Scientist: The target is a YhcH/YjgK/YiaL family protein from Treponema.

Target sequence: MIIDTIENIEKYAAAFPQLKTVAAVLRSGKAETAMTGSYTTDDASVRYSVSEYQTRTKGTKGYETHRHAADVQFIVSGEEIIDVCENTGMKAQSEYDAESDIQFFDGELATTYIAKPGKFIVLFPGEGHEPCISAKNPETVRKIVFKLAM

Starting minibinder: GESEEERKRRVAKRLKLRKLLIKRLQEEGYSFDRAKATAKKLVEQADENLPEEDFEEVVSEFIEEFLSQ

A model of the two together, with the target as the first chain:
């Protein structure tokens, strides 16, 4: 897991070259102004989606994991909480869905990340996370999520 | 049997239903990834012959039942 400001994202690119593509897309302004949907980039291993949704109180839905992609998440507008669970002691709630590259787990809360414009989080394969949680009250969030194939 | 044109129309209807479910789940605070996985399962439970005029009602019922759990 990496948490930093957008200005610092390229300092991680020596270890994760796909972040150069992420930075380039963000600098272009294309993702911030795009219609909601799924998009490709000039790098076949990097794609992104743009979503708008209403945040909700944390429930019993469990933590999401991905096996074949890292997430890089950016808030365009609004604010949400993303909870990240402990890497040990996770118990599967679902079978792995290869089409969506997702599996759900129960786990213990390890980290609460407050996602706001100007910040990003990288969630690597196997790191369980629950996004879209209201920080205070339900609010509309517009978010960009890059998927870095690994 | 089913003609190629009928099959294409049926597939297009099922995709439209799945997209509507994804949109409604995201309005309820689901991440895009979770909404896609959830919608896939809910569409599999829907009547294969569900007419399009009933989509909004059925989707609302699915969302209400699902969220009440």
């Amino acid at each position: 897991m990496i948490i930093d400001t957008i200005e610092n994202i390229e300092k991680y690119a020596a270890a994760f070259p796909q972040l150069k593509t992420v930075a380039a897309v963000l600098r272009s302004g294309k993702a911030e102004t795009a219609m909601t949907g799924s998009y490709t980039t000039d790098d076949a291993s990097v794609r992104y989606s743009v979503s708008e949704y209403q945040t909700r109180t944390k429930g019993t839905k469990g933590y999401e994991t991905h096996r074949h992609a890292a997430d890089v998440q950016f808030i365009v507008s609004g604010e949400e909480i993303i909870d990240v669970c402990e890497n040990t002691g996770m118990k599967a709630q679902s079978e792995y869905d290869a089409e969506s590259d997702i599996q759900f787990f129960d786990g213990e809360l390890a980290t609460t990340y407050i996602a706001k414009p100007g910040k990003f989080i990288v969630l690597f394969p196997g790191e369980g996370h629950e996004p879209c949680i209201s920080a205070k009250n339900p609010e509309t969030v517009r978010k960009i999520v890059f998927k870095l194939a690994m | 049997g089913e003609s190629e044109e009928e099959r294409k129309r049926r597939v297009a209807k099922r995709l439209k239903l799945r997209k509507l479910l994804i949109k409604r789940l995201q309005e309820e605070g689901y991440s895009f990834d979770r909404a896609k996985a959830t919608a896939k399962k809910l569409v599999e439970q829907a009547d294969e012959n569900l007419p399009e005029e009933d989509f909004e009602e059925v989707v609302s019922e699915f969302i209400e039942e699902f969220l009440s759990q």

Colleague: All structures and outcomes here are computed predictions, with no experimental check.

Scientist: Suppose someone swaps in R34F. Is that a predicted upgrade for binding?

Colleague: No, more of a wash in the prediction. The binder's Arg34, in helix 2, hydrogen-bonds to the backbone of target Lys61 and Gly62 and lies against Lys61 and Phe104. Phenylalanine gives up the hydrogen bonds but keeps the packing. Elsewhere, binder Glu28 loses a salt bridge to target Arg56, while binder Gly29 and Tyr30 gain contacts with that arginine and binder Phe66 meets Lys61. The gains and losses may cancel. The starting design remains the parent sequence.

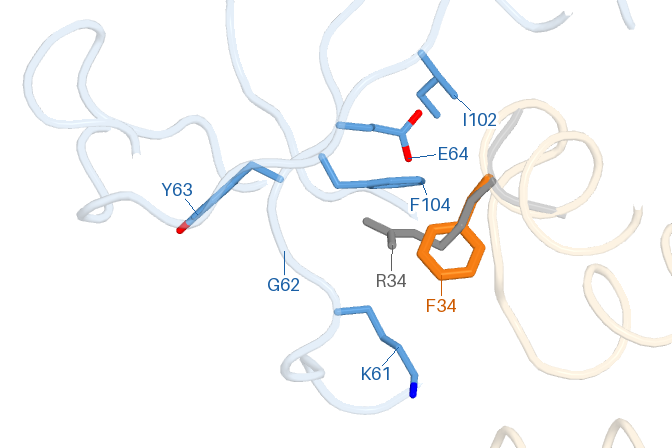
R34F beside target Lys61, Gly62 and Phe104, with the old side chain gray, the new one orange and target residues blue. These views use one predicted model apiece and draw its polar contacts as dashes; some don't hold up in repeat predictions, and the text doesn't count them.

Scientist: True or false: K40R strengthens predicted binding to the target.

Colleague: True, modelled binding improves. The binder's Lys40, also in helix 2, forms salt bridges with Asp97 and Glu99 in a target loop. Arginine keeps them and also rests against Glu99. Its broad, flat charged group probably fits this acidic patch more closely. K40R joins the parent sequence.

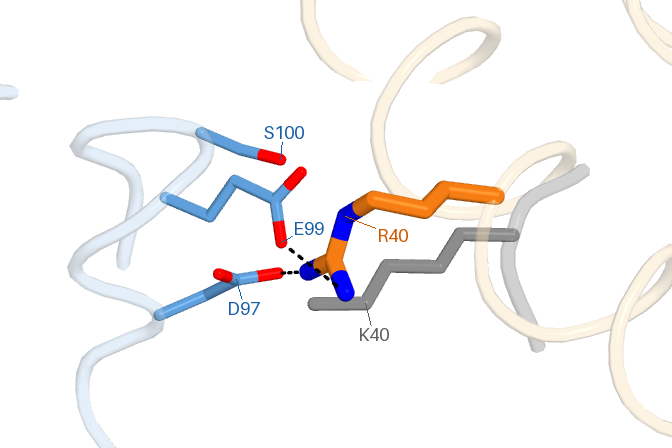
K40R with target Asp97, Glu99 and Ser100.

Scientist: Which direction does the computed affinity move with R34V?

Colleague: Sharply downward in the prediction, and no reliable binding arrangement emerges. Valine cannot make arginine's hydrogen bonds to the target backbone, but neither can phenylalanine, which is tolerated. The likelier problem is reach: a short, branched side chain would struggle to cover target Lys61 and Phe104. Arg34 stays.

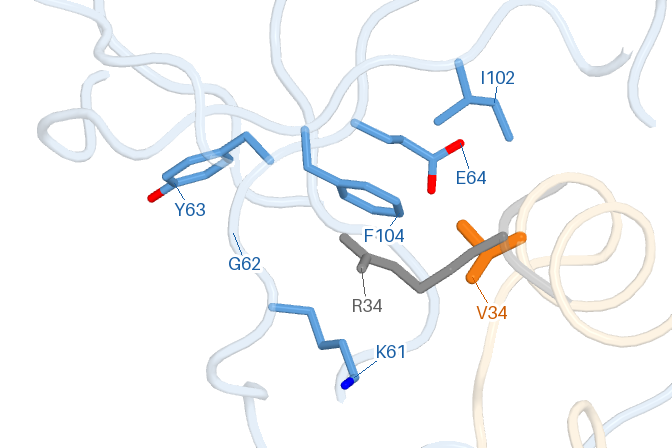
R34V with target Lys61, Gly62 and Phe104.

Scientist: Suppose we put in S31Y. Would the prediction call that an upgrade?

Colleague: No, a large predicted downgrade. The binder's Ser31 sits in the loop before helix 2, where it hydrogen-bonds to target Glu64 and nestles against Pro131. With tyrosine, the complex has no dependable placement. Both residues carry a hydroxyl, but tyrosine holds it at the far end of a bulky ring, which probably cannot fit the same space. We keep serine.

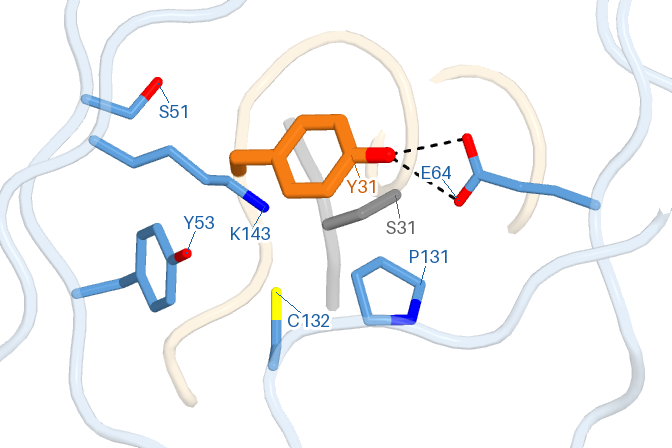
S31Y with target Glu64, Pro131 and Cys132.

Scientist: True or false: S31Y and R34V together strengthen modelled binding.

Colleague: False; predicted binding gets much weaker, again without a convincing bound structure. The pair replaces both the serine that meets target Glu64 and the arginine that spans target Lys61 and Phe104. Each swap is damaging alone, and nothing suggests that shrinking one side chain makes useful room for the other. Neither is kept.

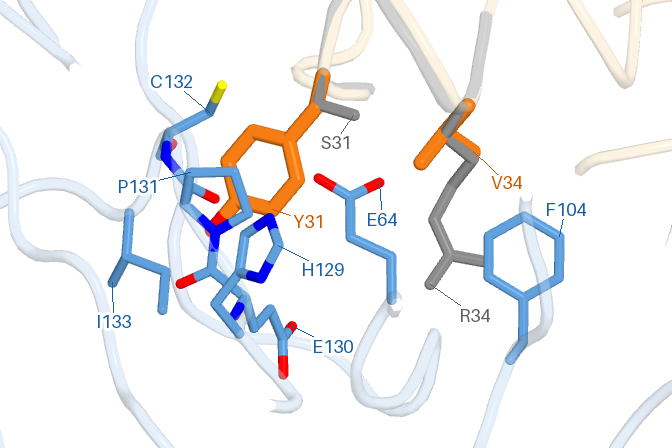
S31Y and R34V laid onto the earlier design's pose, with target Glu64, Phe104 and Pro131.

Scientist: Which way does the expected affinity go with D33L?

Colleague: Far downward, with no trustworthy pose predicted. The binder's Asp33, in helix 2, lies close to target Glu64 and Asp71, which share its negative charge. Yet it also forms a salt bridge with target Lys147, and it touches and hydrogen-bonds to His66. Leucine would remove any repulsion but could make neither polar bond. I infer that those bonds outweigh the awkward neighbors. Asp33 stays.

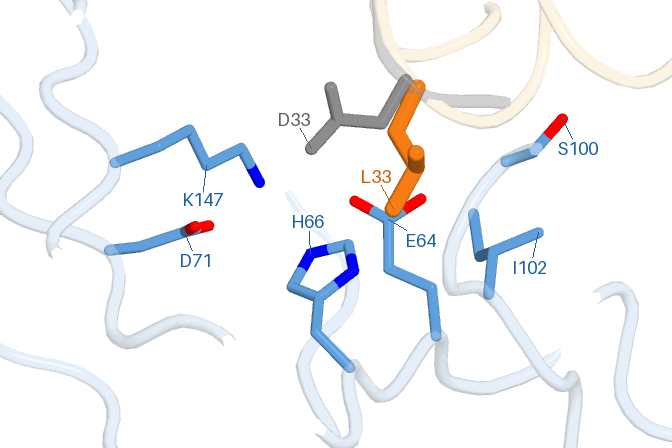
D33L laid onto the earlier design's pose, with target Glu64, His66, Asp71 and Lys147.

Scientist: Suppose the swap is E28K. Is that an upgrade for computed binding?

Colleague: No, a predicted downgrade. In the parent sequence, Glu28 at the end of helix 1 only grazes target Arg56. Lysine finds no lasting partner, and the binder docks differently. A positive charge near that arginine may be unwelcome, though so faint a contact is thin evidence. The swap is dropped.

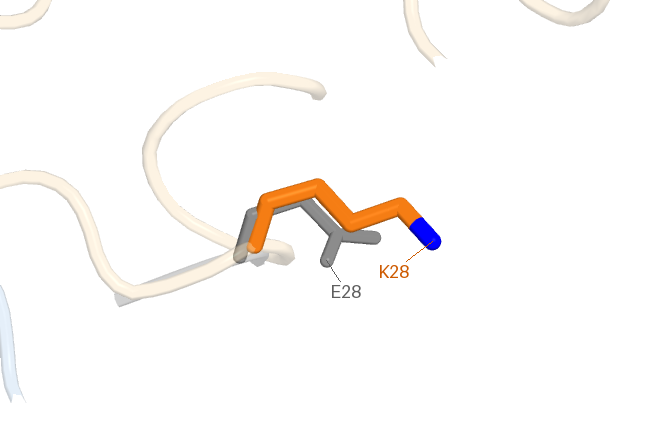
E28K, with the old binder laid onto the new pose and no target residue near enough to draw.

Scientist: True or false: V11E plus E27R strengthens predicted binding.

Colleague: True, computed binding improves. Both are in the binder's helix 1. Position 11 has no persistent target contact with either residue. Position 27 hydrogen-bonds to target Arg56 through the backbone both before and after. What is new is a backbone-to-backbone hydrogen bond between binder Gln26 and target Gln54. The end of the helix may settle better against that strand, but neither swap can take the credit alone. Both enter the parent sequence.

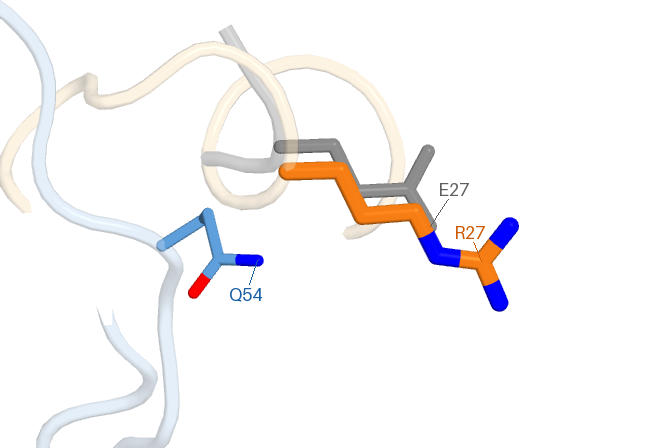
E27R with target Gln54.

Scientist: Where does the modelled affinity move with R40E?

Colleague: Downward, according to the prediction. The binder's Arg40 pairs with target Asp97 and Glu99, whereas glutamate holds no stable contact and the binder shifts to another pose. An acid facing an acidic loop should be repelled. Since lysine and arginine both form salt bridges here, positive charge appears to be the basic need. We keep Arg40.

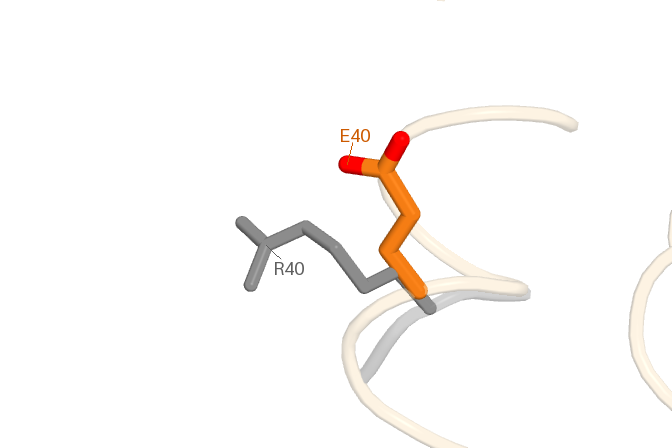
R40E, with the old binder laid onto the new pose and no target residue close enough to show.

Scientist: Suppose we swap in F32G. Would that upgrade predicted binding?

Colleague: No, it is a severe modelled downgrade, leaving the binder's position uncertain. Its Phe32, at the start of helix 2, lies across Ser49 and Ser51 on a target strand. Such small residues can leave a shallow surface for a ring to cover. Glycine offers no side chain to cover it and may loosen the helix too. Phe32 stays.

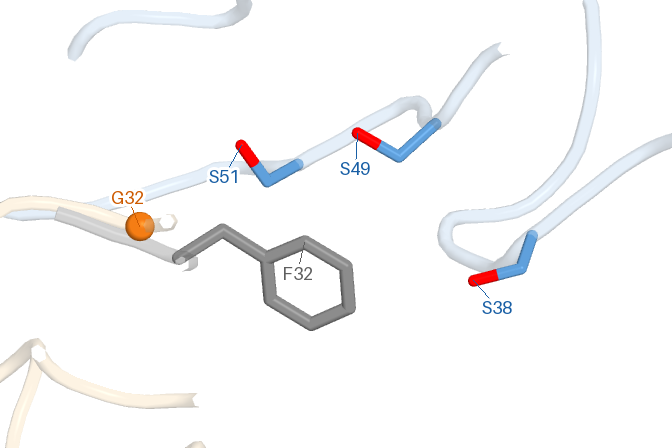
F32G laid onto the earlier design's pose, with target Ser38, Ser49 and Ser51.

Scientist: True or false: D33I with R40K strengthens computed binding.

Colleague: False; predicted binding is far weaker, with no well-defined complex. Isoleucine cannot reproduce binder Asp33's bonds to target His66 and Lys147, while lysine undoes the earlier gain at position 40. Lysine is compatible with binding in the starting model and leucine at 33 is very damaging, so I suspect isoleucine, though this design does not separate them. Neither is carried forward.

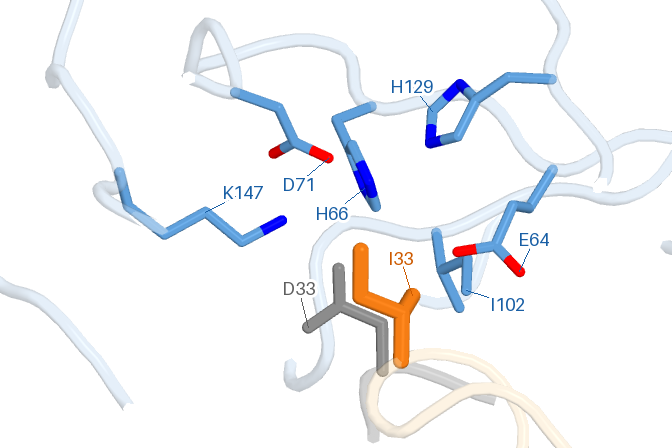
D33I laid onto the earlier design's pose, with target Glu64, His66, Asp71 and Lys147.

Scientist: Which direction does the expected affinity take with F32L and K41F?

Colleague: Steeply downward in the prediction, and no pose is credible. Leucine is hydrophobic but lacks the flat face that binder Phe32 presents to target Ser49 and Ser51. The binder's Lys41, in helix 2, just brushes target Asp97, and phenylalanine removes a positive charge beside that acid. Either swap could contribute, so both are left out.

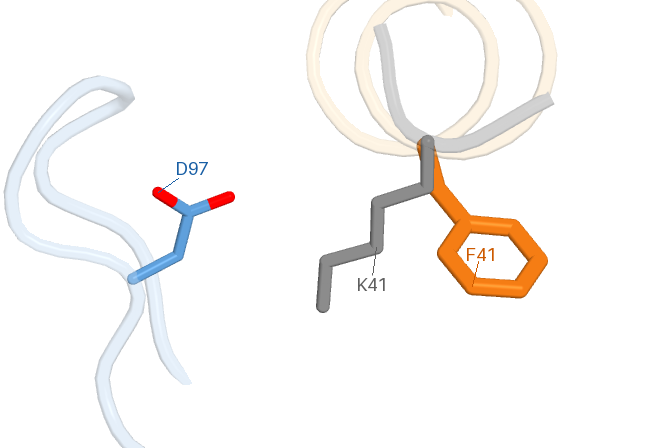
K41F laid onto the earlier design's pose, with target Asp97.

Scientist: Suppose someone makes F32S. Is that a modelled upgrade?

Colleague: No, a major predicted downgrade, with no settled docking arrangement. A serine might seem a natural partner for target Ser49 and Ser51, but it supplies little of the ring's surface. Together with glycine, this suggests that binder position 32 needs bulk even though its neighbors on the target are polar. The parent sequence is unchanged.

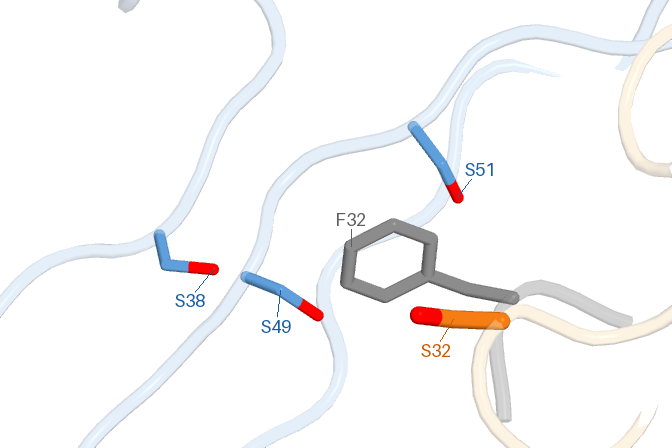
F32S with target Ser38, Ser49 and Ser51.

Scientist: True or false: F32Y combined with R34N strengthens predicted binding.

Colleague: False; computed binding weakens greatly, and the binder cannot be placed with confidence. Tyrosine keeps the ring over target Ser49 and Ser51 but adds a hydroxyl that needs room. Asparagine, like valine, is probably too short to span target Lys61 and Phe104. That could explain the loss by itself, so tyrosine's effect remains unknown. Neither swap is kept.

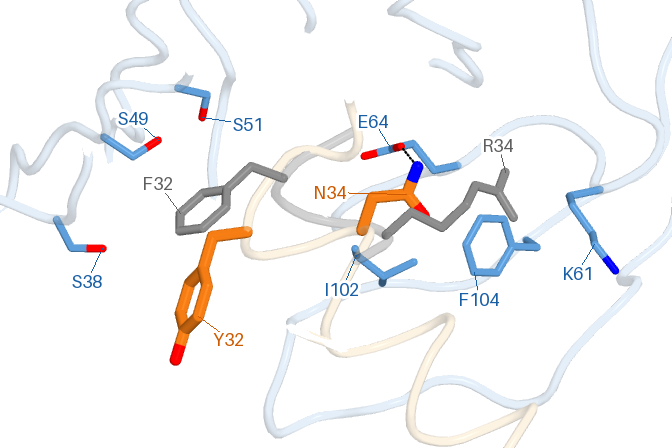
F32Y and R34N with target Ser49, Ser51, Lys61 and Phe104.

Scientist: Which way does the computed affinity move with I63V?

Colleague: Strongly upward in the prediction. Position 63 is in the binder's helix 3, and neither residue keeps up a contact with the target. The gains are elsewhere: binder Tyr30 lies against target Arg56, and binder Phe66 packs with target Lys61 and makes a backbone hydrogen bond to it. Trimming a methyl group may let the helices settle so that these rings meet the target loop. That is tentative, since similar contacts appear with R34F for no net gain. I63V joins the parent sequence.

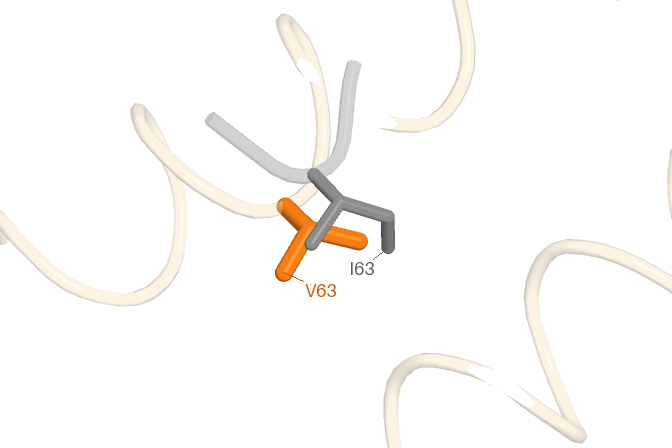
I63V, with no target residue near enough to draw.

Scientist: Suppose we introduce E28H. Would that be an upgrade for expected binding?

Colleague: No, a predicted downgrade. The binder's Glu28 skims target Arg56, and histidine makes only faint contact with Arg56 and Gln54. Meanwhile, binder Tyr30 loses its contact with Arg56 and binder Phe66 its hold on Lys61. Histidine and lysine both remove the negative charge, so glutamate may help position this region despite little direct contact. Glu28 stays.

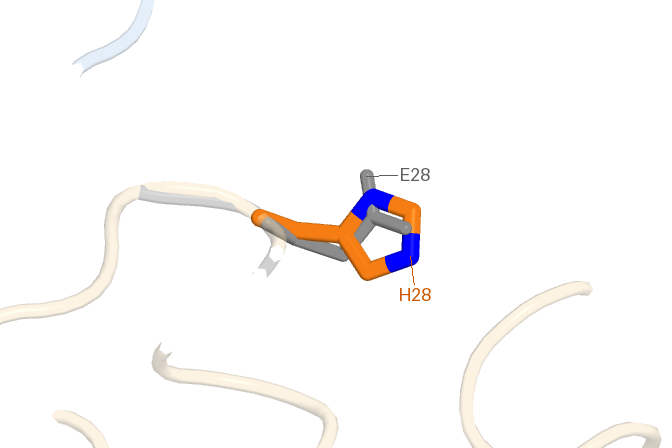
E28H, with no target residue close enough to show.

Scientist: True or false: S31D strengthens modelled binding.

Colleague: False; predicted binding gets much weaker. Aspartate gains a salt bridge to target Lys143 and touches Tyr53 and Cys132, but it replaces serine's hydrogen bond to target Glu64 with a close approach of like charges. Binder Arg18 and Arg34 gain salt bridges too, yet binder Gln26 loses its contacts with target Tyr53 and Gln54, and binder Gly29 its backbone bond to Arg56. The new pairings apparently do not repay those losses. As with tyrosine, the site seems to prefer a small, neutral residue, so Ser31 stays.

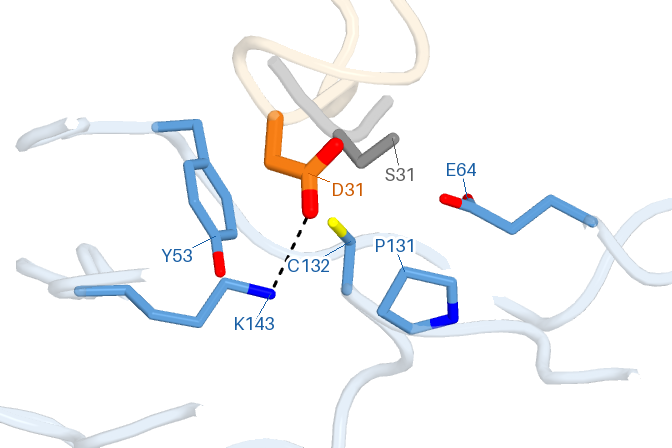
S31D with target Tyr53, Glu64, Cys132 and Lys143.

Scientist: Which design comes out best overall?

Colleague: The one carrying V11E, E27R, K40R and I63V. It is predicted to bind far better than the start, with a confidently modelled interface.

Its sequence is: GESEEERKRREAKRLKLRKLLIKRLQREGYSFDRAKATARKLVEQADENLPEEDFEEVVSEFVEEFLSQ

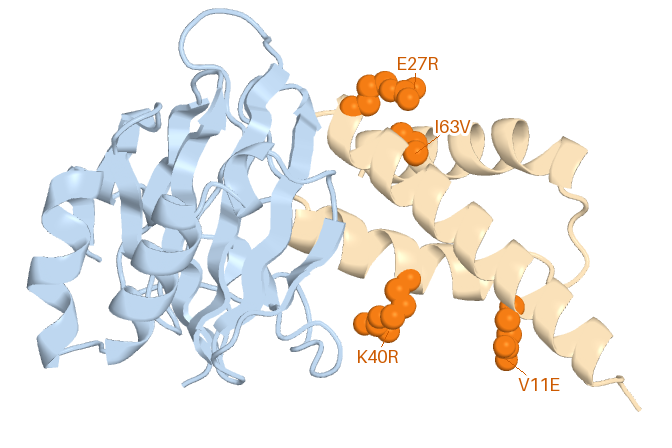
The whole final complex, with the target pale blue, the binder pale orange and side chains that differ from the start as orange spheres.

Scientist: What does this target want from a binder?

Colleague: The predictions favor a closely fitted stretch at binder positions 31 to 34. That means a small, neutral serine at 31 for target Glu64, a phenylalanine at 32 over target Ser49 and Ser51, and an aspartate at 33 for target His66 and Lys147. Position 34 needs enough reach for target Lys61 and Phe104, which arginine or phenylalanine supplies. At binder position 40, arginine best suits the target's acidic Asp97 and Glu99.

Around that core, they favor backbone hydrogen bonds from binder Gln26 and Gly29 to target Gln54 and Arg56, with binder Tyr30 and Phe66 against the target's Arg56 and Lys61 loop. Valine at binder position 63 seems to help indirectly.

They disfavor bulk or negative charge at binder position 31, tiny residues at 32, hydrophobic replacements at 33, short side chains at 34, an acid at 40, and lysine or histidine in place of Glu28.